The starting design is a nanobody against fumarate hydratase class I, aerobic L(+)-tartrate dehydratase beta subunit. Its CDR2 lies across target strands, CDR3 reaches loops and a helix, and framework residues add salt bridges.

Target: MQKRITTPLTNECIEDLKAGDSVLLTGYIYTARDAAHKRLVELIEKGEELPFDINGQIIYYVGPTPAKEGMPIGSAGPTTSYRMDPYTPTLLEKGLKGMIGKGKRSLEVVESMKKNRAVYFAAIGGAAALTAKCVKESELVAYEDLGAEAIRKLYVEDLPLIVVIDAEGNNYYEIGQQEYKNSIK

Starting nanobody: QVQLQESGGGLVQAGGSLRLSCAASGSISRIIVYGWYRQAPGKEREQVAGIFRNGFTFYADSVKGRFTISRDNDTVYLQMNSLKPEDTAVYYCAALDLKSLEPNGEYGYWGQGTQVTVSS

Here is the predicted structure of the unmutated complex.
Amino acid sequence: MQKRITTPLTNECIEDLKAGDSVLLTGYIYTARDAAHKRLVELIEKGEELPFDINGQIIYYVGPTPAKEGMPIGSAGPTTSYRMDPYTPTLLEKGLKGMIGKGKRSLEVVESMKKNRAVYFAAIGGAAALTAKCVKESELVAYEDLGAEAIRKLYVEDLPLIVVIDAEGNNYYEIGQQEYKNSIK
Amino acid sequence: QVQLQESGGGLVQAGGSLRLSCAASGSISRIIVYGWYRQAPGKEREQVAGIFRNGFTFYADSVKGRFTISRDNDTVYLQMNSLKPEDTAVYYCAALDLKSLEPNGEYGYWGQGTQVTVSS
């Protein structure tokens, strides 16, 4: 199914997203990779405030390159999502509702997504350059010392995504393979 | 396993139209997204349009309202209207299958390309 969504993700929106759905995202998202995730979790473990309101937000697992003149950011490509798995349940407990990345998620992350009602997306459009062209604004939020892996708030328009794991824990990699098997005589 | 072959490129005057075709063959039942990309000399390759398996489409800002991607069984089309000199490029058909989605979401299959030249 085709859907247009925005952030923050509402409970109604999340419950309507099913594995395999095609999505165009317009709105604010945040970037963070494993080093930034570790710092966020450390703050949570100490009971300290996060550098942004995480409720209903989407984290995109990218470290964009420096912007070319006339562009909000340079090329941005995702890193392998499993690197964020150790930190992800803690962030979902704090209200994170969406994640954009590549690769599979651990069983622990999927169970946390079901409990906390969260969604995992894959970004479509093979090169970081297309993703960067969907990005209209970029703002440094935290951890400037991490350089390209600093937390940035991005405004995106019509970012093409596929729902890989929905809030029920259904996994499109598995569902899609089964659909293919069922289509073979 | 998936083969893509573009056709329909050529020379056209500004303001004109062209229709590109991409014939797909092989294990095409697994394709979840088709895309059209272009690359001008000295420029990075950029996606201009995409079509999901279920028919939903998306476009780059630079071509919205002028280009239309469509699909009929094993053929993907790009209708290009109101062409401009800056649309001059080699146009590539690309396909993303389910097997490629898991590692990175990048298109796994590419055609050889077809030249589009828009003269002033």

All structures and binding effects here come from computation rather than experiment. Numbering is sequential along each chain, not by an antibody scheme.

## Variant 1: position 56

p.Phe56Leu replaces a CDR2 ring resting on target Gln2, Ser22 and Leu24. Predicted affinity is higher, making this the running best. The leucine settles against target Val23 and Leu24, suggesting that a smaller side chain fits this strand more comfortably.

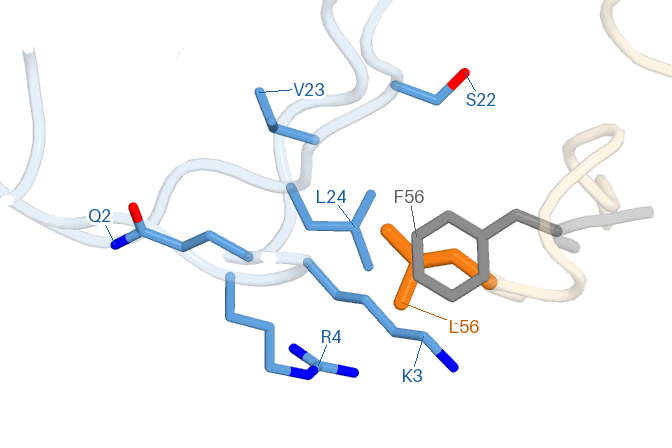
p.Phe56Leu near target Gln2, Ser22, Val23 and Leu24, with the old side chain gray, the new one orange and target residues blue. Throughout, dashed lines are the polar contacts of just the one model drawn; the discussion ignores those that don't recur across predictions.

## Variant 2: positions 54 and 105

p.Asn54Phe changes a CDR2 residue grazing target Ser22, and p.Gly105Arg a CDR3 glycine with a backbone hydrogen bond to target Gly126. Predicted binding is greatly reduced, so both are dropped. New backbone hydrogen bonds to target Gln2 and Lys102 do not explain the loss, though arginine may be unwelcome beside that positive lysine.

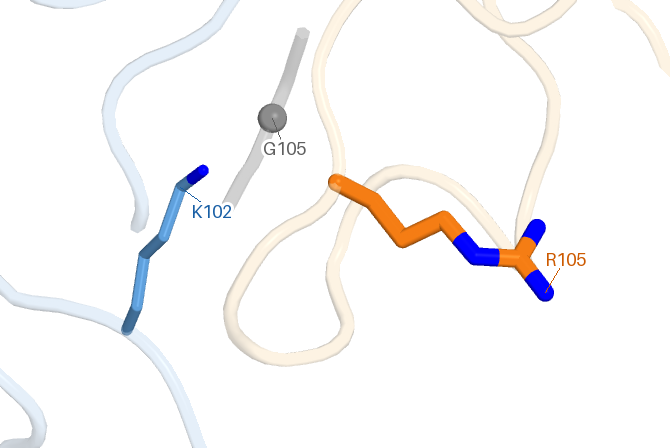
p.Gly105Arg beside target Lys102, with the old binder overlaid on the new pose.

## Variant 3: positions 54, 96 and 105

p.Asn54Asp and p.Gly105Leu revisit those sites, joined in CDR3 by p.Leu96Ile, where leucine only brushes target Ile124. Predicted affinity increases, and all three carry forward. Asp54 hydrogen-bonds to target Ser22, while Leu105 covers target Ala122, Ala123 and Ile124 and pairs its backbone with target Gly125 and Gly126. Both the polar bond and the added packing plausibly help, but their shares cannot be separated.

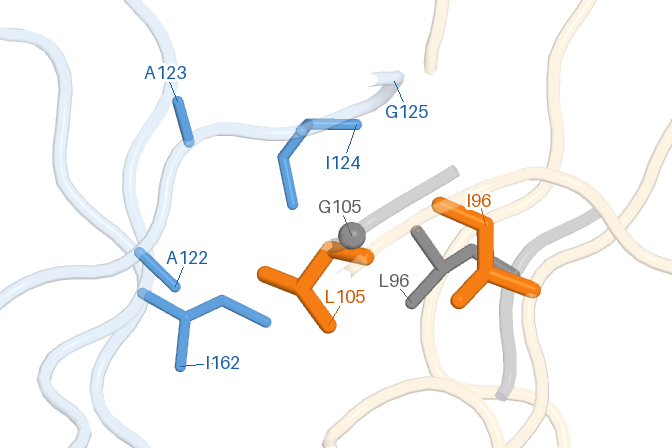
p.Gly105Leu and p.Leu96Ile near target Ala122 through Gly125 and Ile162.

## Variant 4: positions 30 and 103

CDR1's Arg30 leans on target Tyr180, and CDR3's Pro103 skims target Lys102 and Gly103. With p.Arg30Leu and p.Pro103Glu, predicted binding is improved, giving a new running best. Leu30 keeps the tyrosine contact, and Glu103 lightly touches target Pro78 and Lys102. Leucine may suit the ring better, or the shift toward negative charge may suit the nearby lysines.

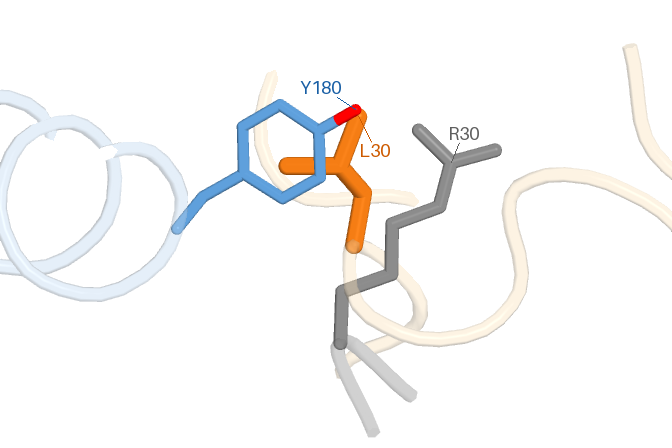
p.Arg30Leu beside target Tyr180.

## Variant 5: positions 58 and 98

p.Phe58Tyr alters a CDR2 contact with target Pro160, while p.Leu98Phe enlarges a CDR3 residue lying on the target helix at Tyr172, Tyr173, Gly176 and Gln177. Predicted affinity is lower, and the running best stands. Tyr58 adds target Leu130, and Phe98 trades target Tyr172 for Tyr180. A rigid ring may follow this helix less well than leucine.

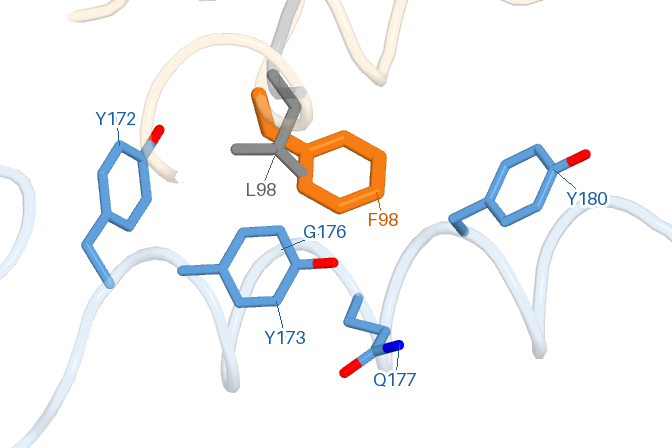
p.Leu98Phe with target Tyr172, Tyr173, Gly176, Gln177 and Tyr180.

## Variant 6: position 104

p.Asn104Thr changes a CDR3 residue that just reaches target Lys102. Predicted binding is essentially unchanged, and the substitution is not kept. Threonine finds no lasting partner, so this side chain probably matters little.

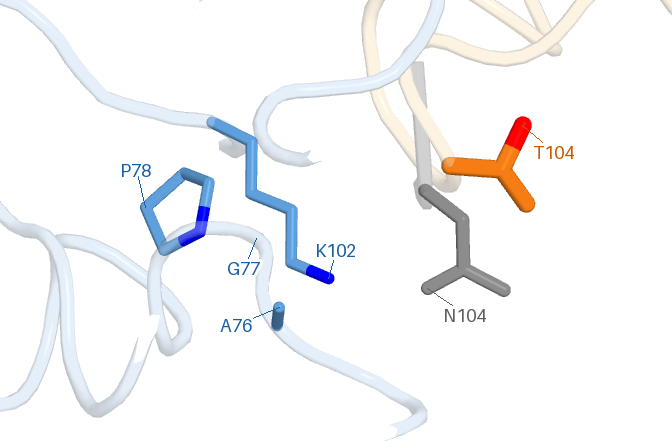
p.Asn104Thr near target Pro78 and Lys102.

## Variant 7: positions 58 and 104

p.Phe58Trp enlarges the ring on target Pro160, and p.Asn104Gly removes the side chain near target Lys102. The pair is predicted to be harmless but brings no clear gain and is left behind. Trp58 also reaches target Leu24 and Ile124, perhaps offset by losses elsewhere, including binder Leu101's contact with target Tyr172.

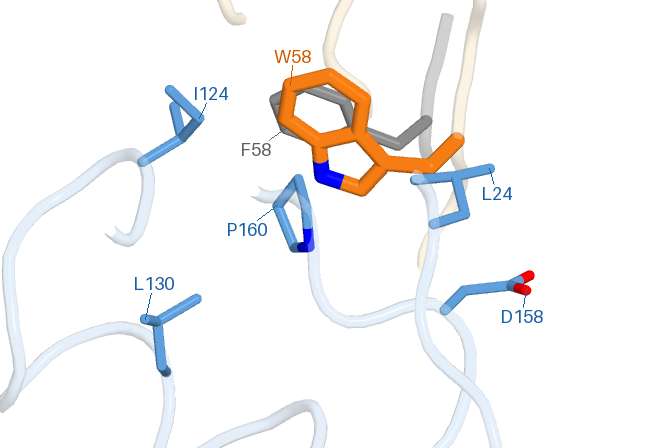
p.Phe58Trp near target Leu24, Ile124 and Pro160.

## Variant 8: position 32

p.Ile32Val shortens a CDR1 side chain against target Tyr172. Predicted affinity stays about level, so the running best stands. Valine still reaches the tyrosine, apparently making the extra carbon dispensable.

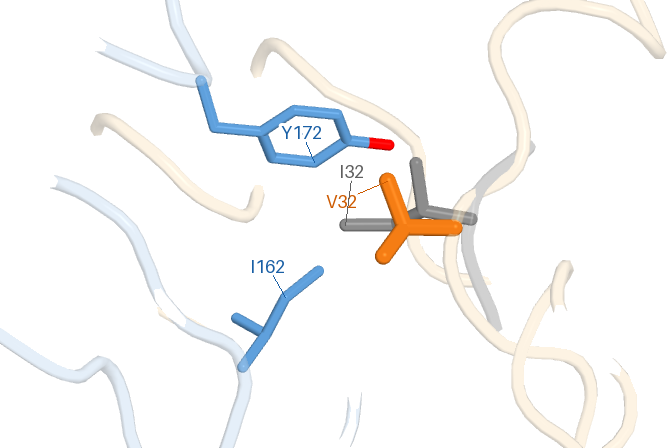
p.Ile32Val near target Ile162 and Tyr172.

## Variant 9: positions 52 and 96

p.Phe52His replaces a CDR2 ring nestled among target Ser22, Ile124, Pro160, Leu161 and Ile162. It comes with p.Ile96Tyr, at a residue grazing target Ile124 and Gly125. Predicted affinity decreases sharply, and neither is kept. His52 retains only target Ser22 and Ile162, while Tyr96 presses on the loop and hydrogen-bonds to target Ala123's backbone. A polar ring probably suits this hydrophobic patch poorly, though tyrosine's bulk could also contribute.

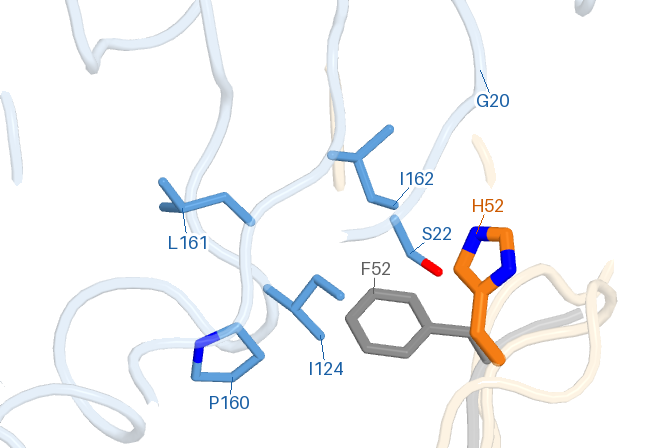
p.Phe52His with target Ser22, Ile124, Pro160, Leu161 and Ile162.

## Variant 10: positions 32 and 33

p.Ile32Val returns beside target Tyr172, now with p.Val33Ala, which trims a CDR1 contact with target Ile124. The combination is predicted to be helpful and becomes the running best. Val32 adds target Ile162, and as Ala33 recedes from target Ile124, binder Ile96 closes onto it. Since p.Ile32Val alone is neutral, alanine seems to make the difference, alone or with valine, perhaps by letting its neighbors settle.

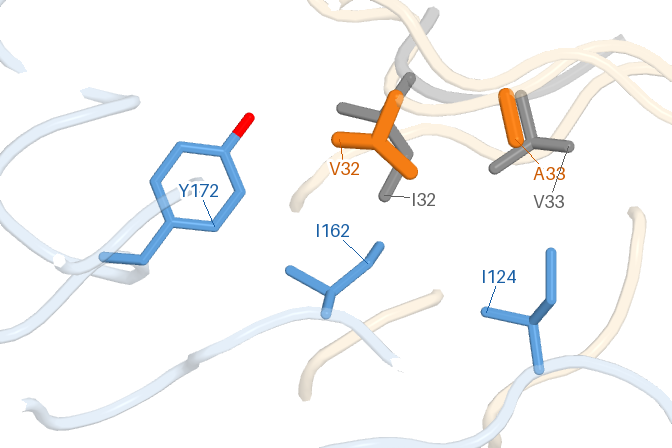
p.Ile32Val and p.Val33Ala near target Ile124, Ile162 and Tyr172.

## Variant 11: position 59

p.Tyr59Phe removes the hydroxyl from a CDR2 residue in slight contact with target Leu130. Predicted binding is about unchanged, and tyrosine stays. Phe59 makes no persistent contact, consistent with a peripheral position.

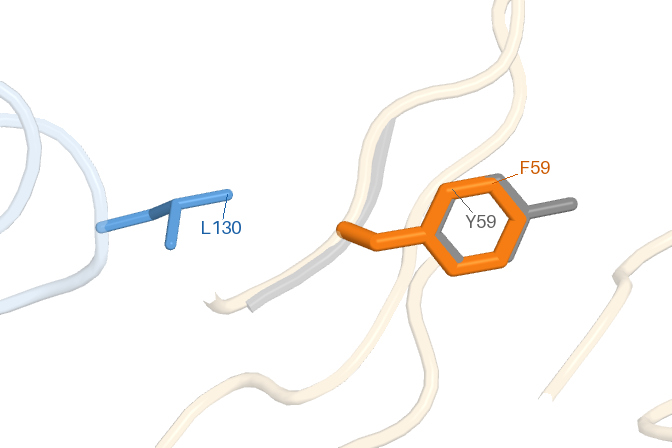
p.Tyr59Phe near target Leu130.

## Variant 12: positions 57, 96 and 101

p.Thr57Val changes a CDR2 residue hydrogen-bonded to target Gln2, and p.Ile96Pro alters the contact with target Ile124. Alongside them, p.Leu101Ser replaces a CDR3 leucine tucked among target Ala122, Ile162, Tyr172 and Tyr173. Predicted affinity is far lower, and all are discarded. The hydrogen bond disappears, Pro96 hardly reaches its partner, and Ser101 has no stable contact. Vacating the hydrophobic cluster is a likely cause, though proline may also distort CDR3.

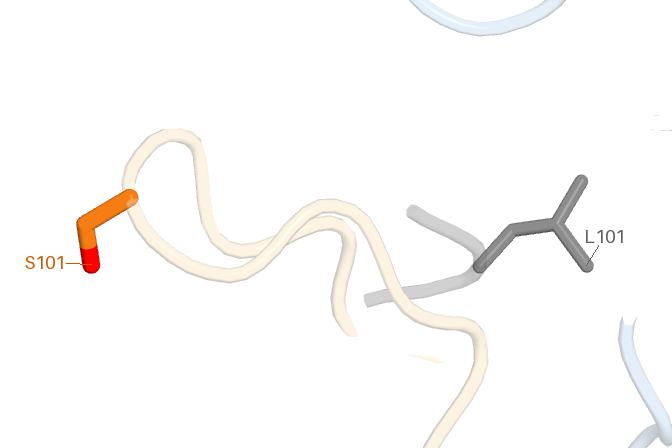
p.Leu101Ser with the old binder overlaid on the new pose and no target residue near enough to draw.

## Variant 13: positions 98 and 107

In CDR3, Leu98 rests on target Tyr172, Gly176 and Gln177, and Tyr107 on target Ile124. Together, p.Leu98Val and p.Tyr107Leu are predicted to be very harmful and are dropped. Val98 loses target Gln177, and Leu107 has no steady partner, so both may be too short.

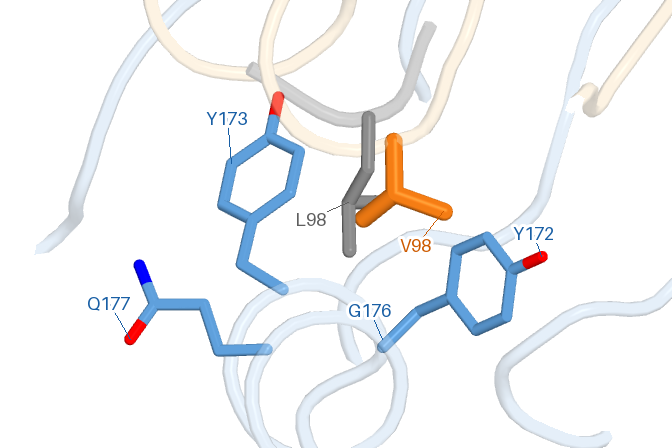
p.Leu98Val with target Tyr172, Tyr173, Gly176 and Gln177.

## Variant 14: positions 98 and 101

p.Leu98Pro and p.Leu101Ile change both leucines that meet the target helix around Tyr172. Predicted binding is reduced, so the leucines stay. Pro98 misses target Gln177, and Ile101 leaves its cluster for target Ile124. Hydrophobicity alone seems insufficient, with altered branching or proline's backbone constraint possibly spoiling the fit.

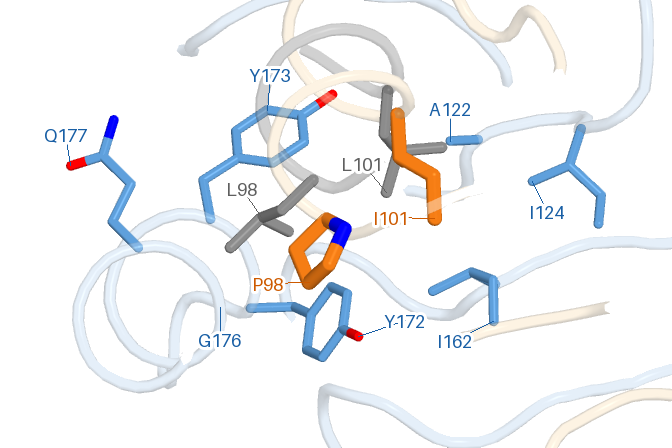
p.Leu101Ile and p.Leu98Pro near target Ile124, Ile162, Tyr172, Tyr173 and Gln177.

## Variant 15: positions 56 and 58

p.Leu56Gly removes a side chain touching target Gln2 and Ser22 through Leu24, while p.Phe58Asn replaces the ring on target Leu130 and Pro160. Predicted affinity is roughly the same, and neither carries forward. Gly56 only skims the surface, and Asn58 keeps target Pro160. The contacts do not explain why losing this packing costs so little.

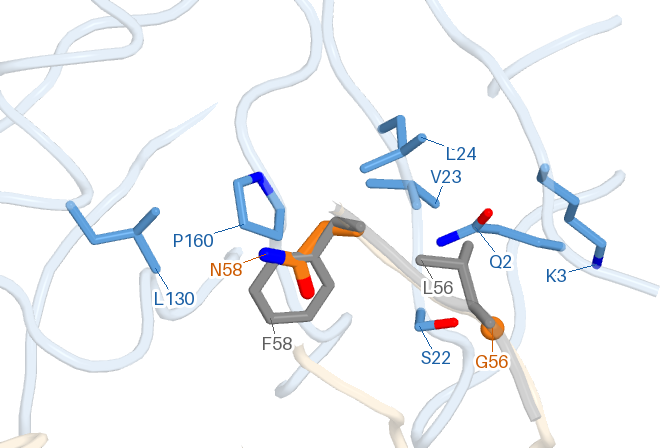
p.Leu56Gly and p.Phe58Asn near target Gln2, Ser22, Leu24, Leu130 and Pro160.

## Variant 16: positions 29 and 105

p.Ser29Ala changes a CDR1 residue brushing target Tyr180 and Ser183. p.Leu105Phe enlarges one that contacts target Pro78, Lys102 and Ala123 and pairs its backbone with target Gly125. Predicted affinity decreases, leaving the running best in place. Ala29 leans on the tyrosine, while Phe105 meets target Gly101, Lys102, Ala122 and Ala123 without the backbone bond. The ring may be too bulky for that pairing.

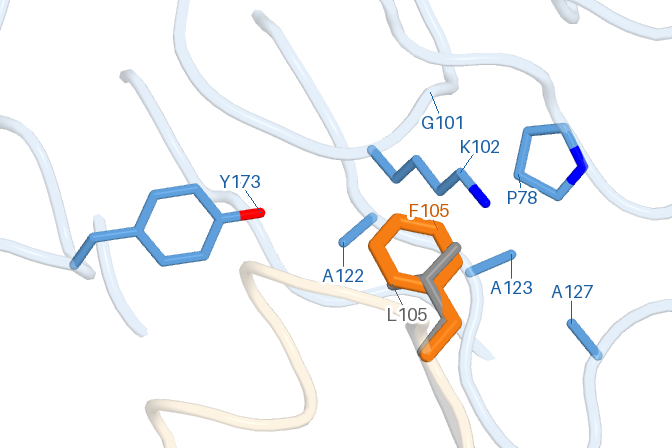
p.Leu105Phe near target Pro78, Gly101, Lys102, Ala122 and Ala123.

## The resulting design

The overall best is variant 10, with far higher predicted affinity than the start and a confidently modelled interface. It carries p.Arg30Leu, p.Ile32Val, p.Val33Ala, p.Asn54Asp, p.Phe56Leu, p.Leu96Ile, p.Pro103Glu and p.Gly105Leu.

Final nanobody: QVQLQESGGGLVQAGGSLRLSCAASGSISLIVAYGWYRQAPGKEREQVAGIFRDGLTFYADSVKGRFTISRDNDTVYLQMNSLKPEDTAVYYCAAIDLKSLEENLEYGYWGQGTQVTVSS

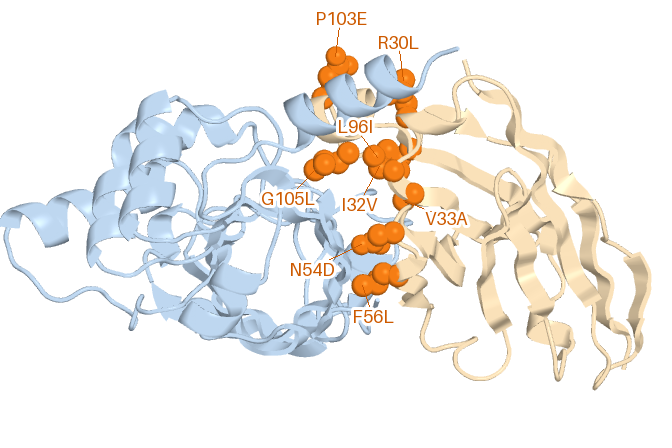
The final complex, with the target pale blue, the binder pale orange and side chains that differ from the start as orange spheres.

The predictions favor closely fitted hydrophobic coverage of target Ile124, Ile162 and the Tyr172 helix, supplied by binder Phe52, Ile96, Leu98, Leu101 and Tyr107, with small residues at 32 and 33. Leucines suit binder position 105 along the target's Gly125 loop and position 30 on its Tyr180. Binder Asp54 and Thr57 add hydrogen bonds, and the framework keeps its salt bridges. Binder positions 58, 59 and 104 look tolerant, and 56 accepts leucine or something smaller.

The warnings all come from combined substitutions, so individual blame is tentative. In the binder, the predictions argue against polar residues at 52 or 101, tyrosine or proline at 96, reshaping Leu98 or Leu101, shrinking Tyr107, and arginine or phenylalanine at 105.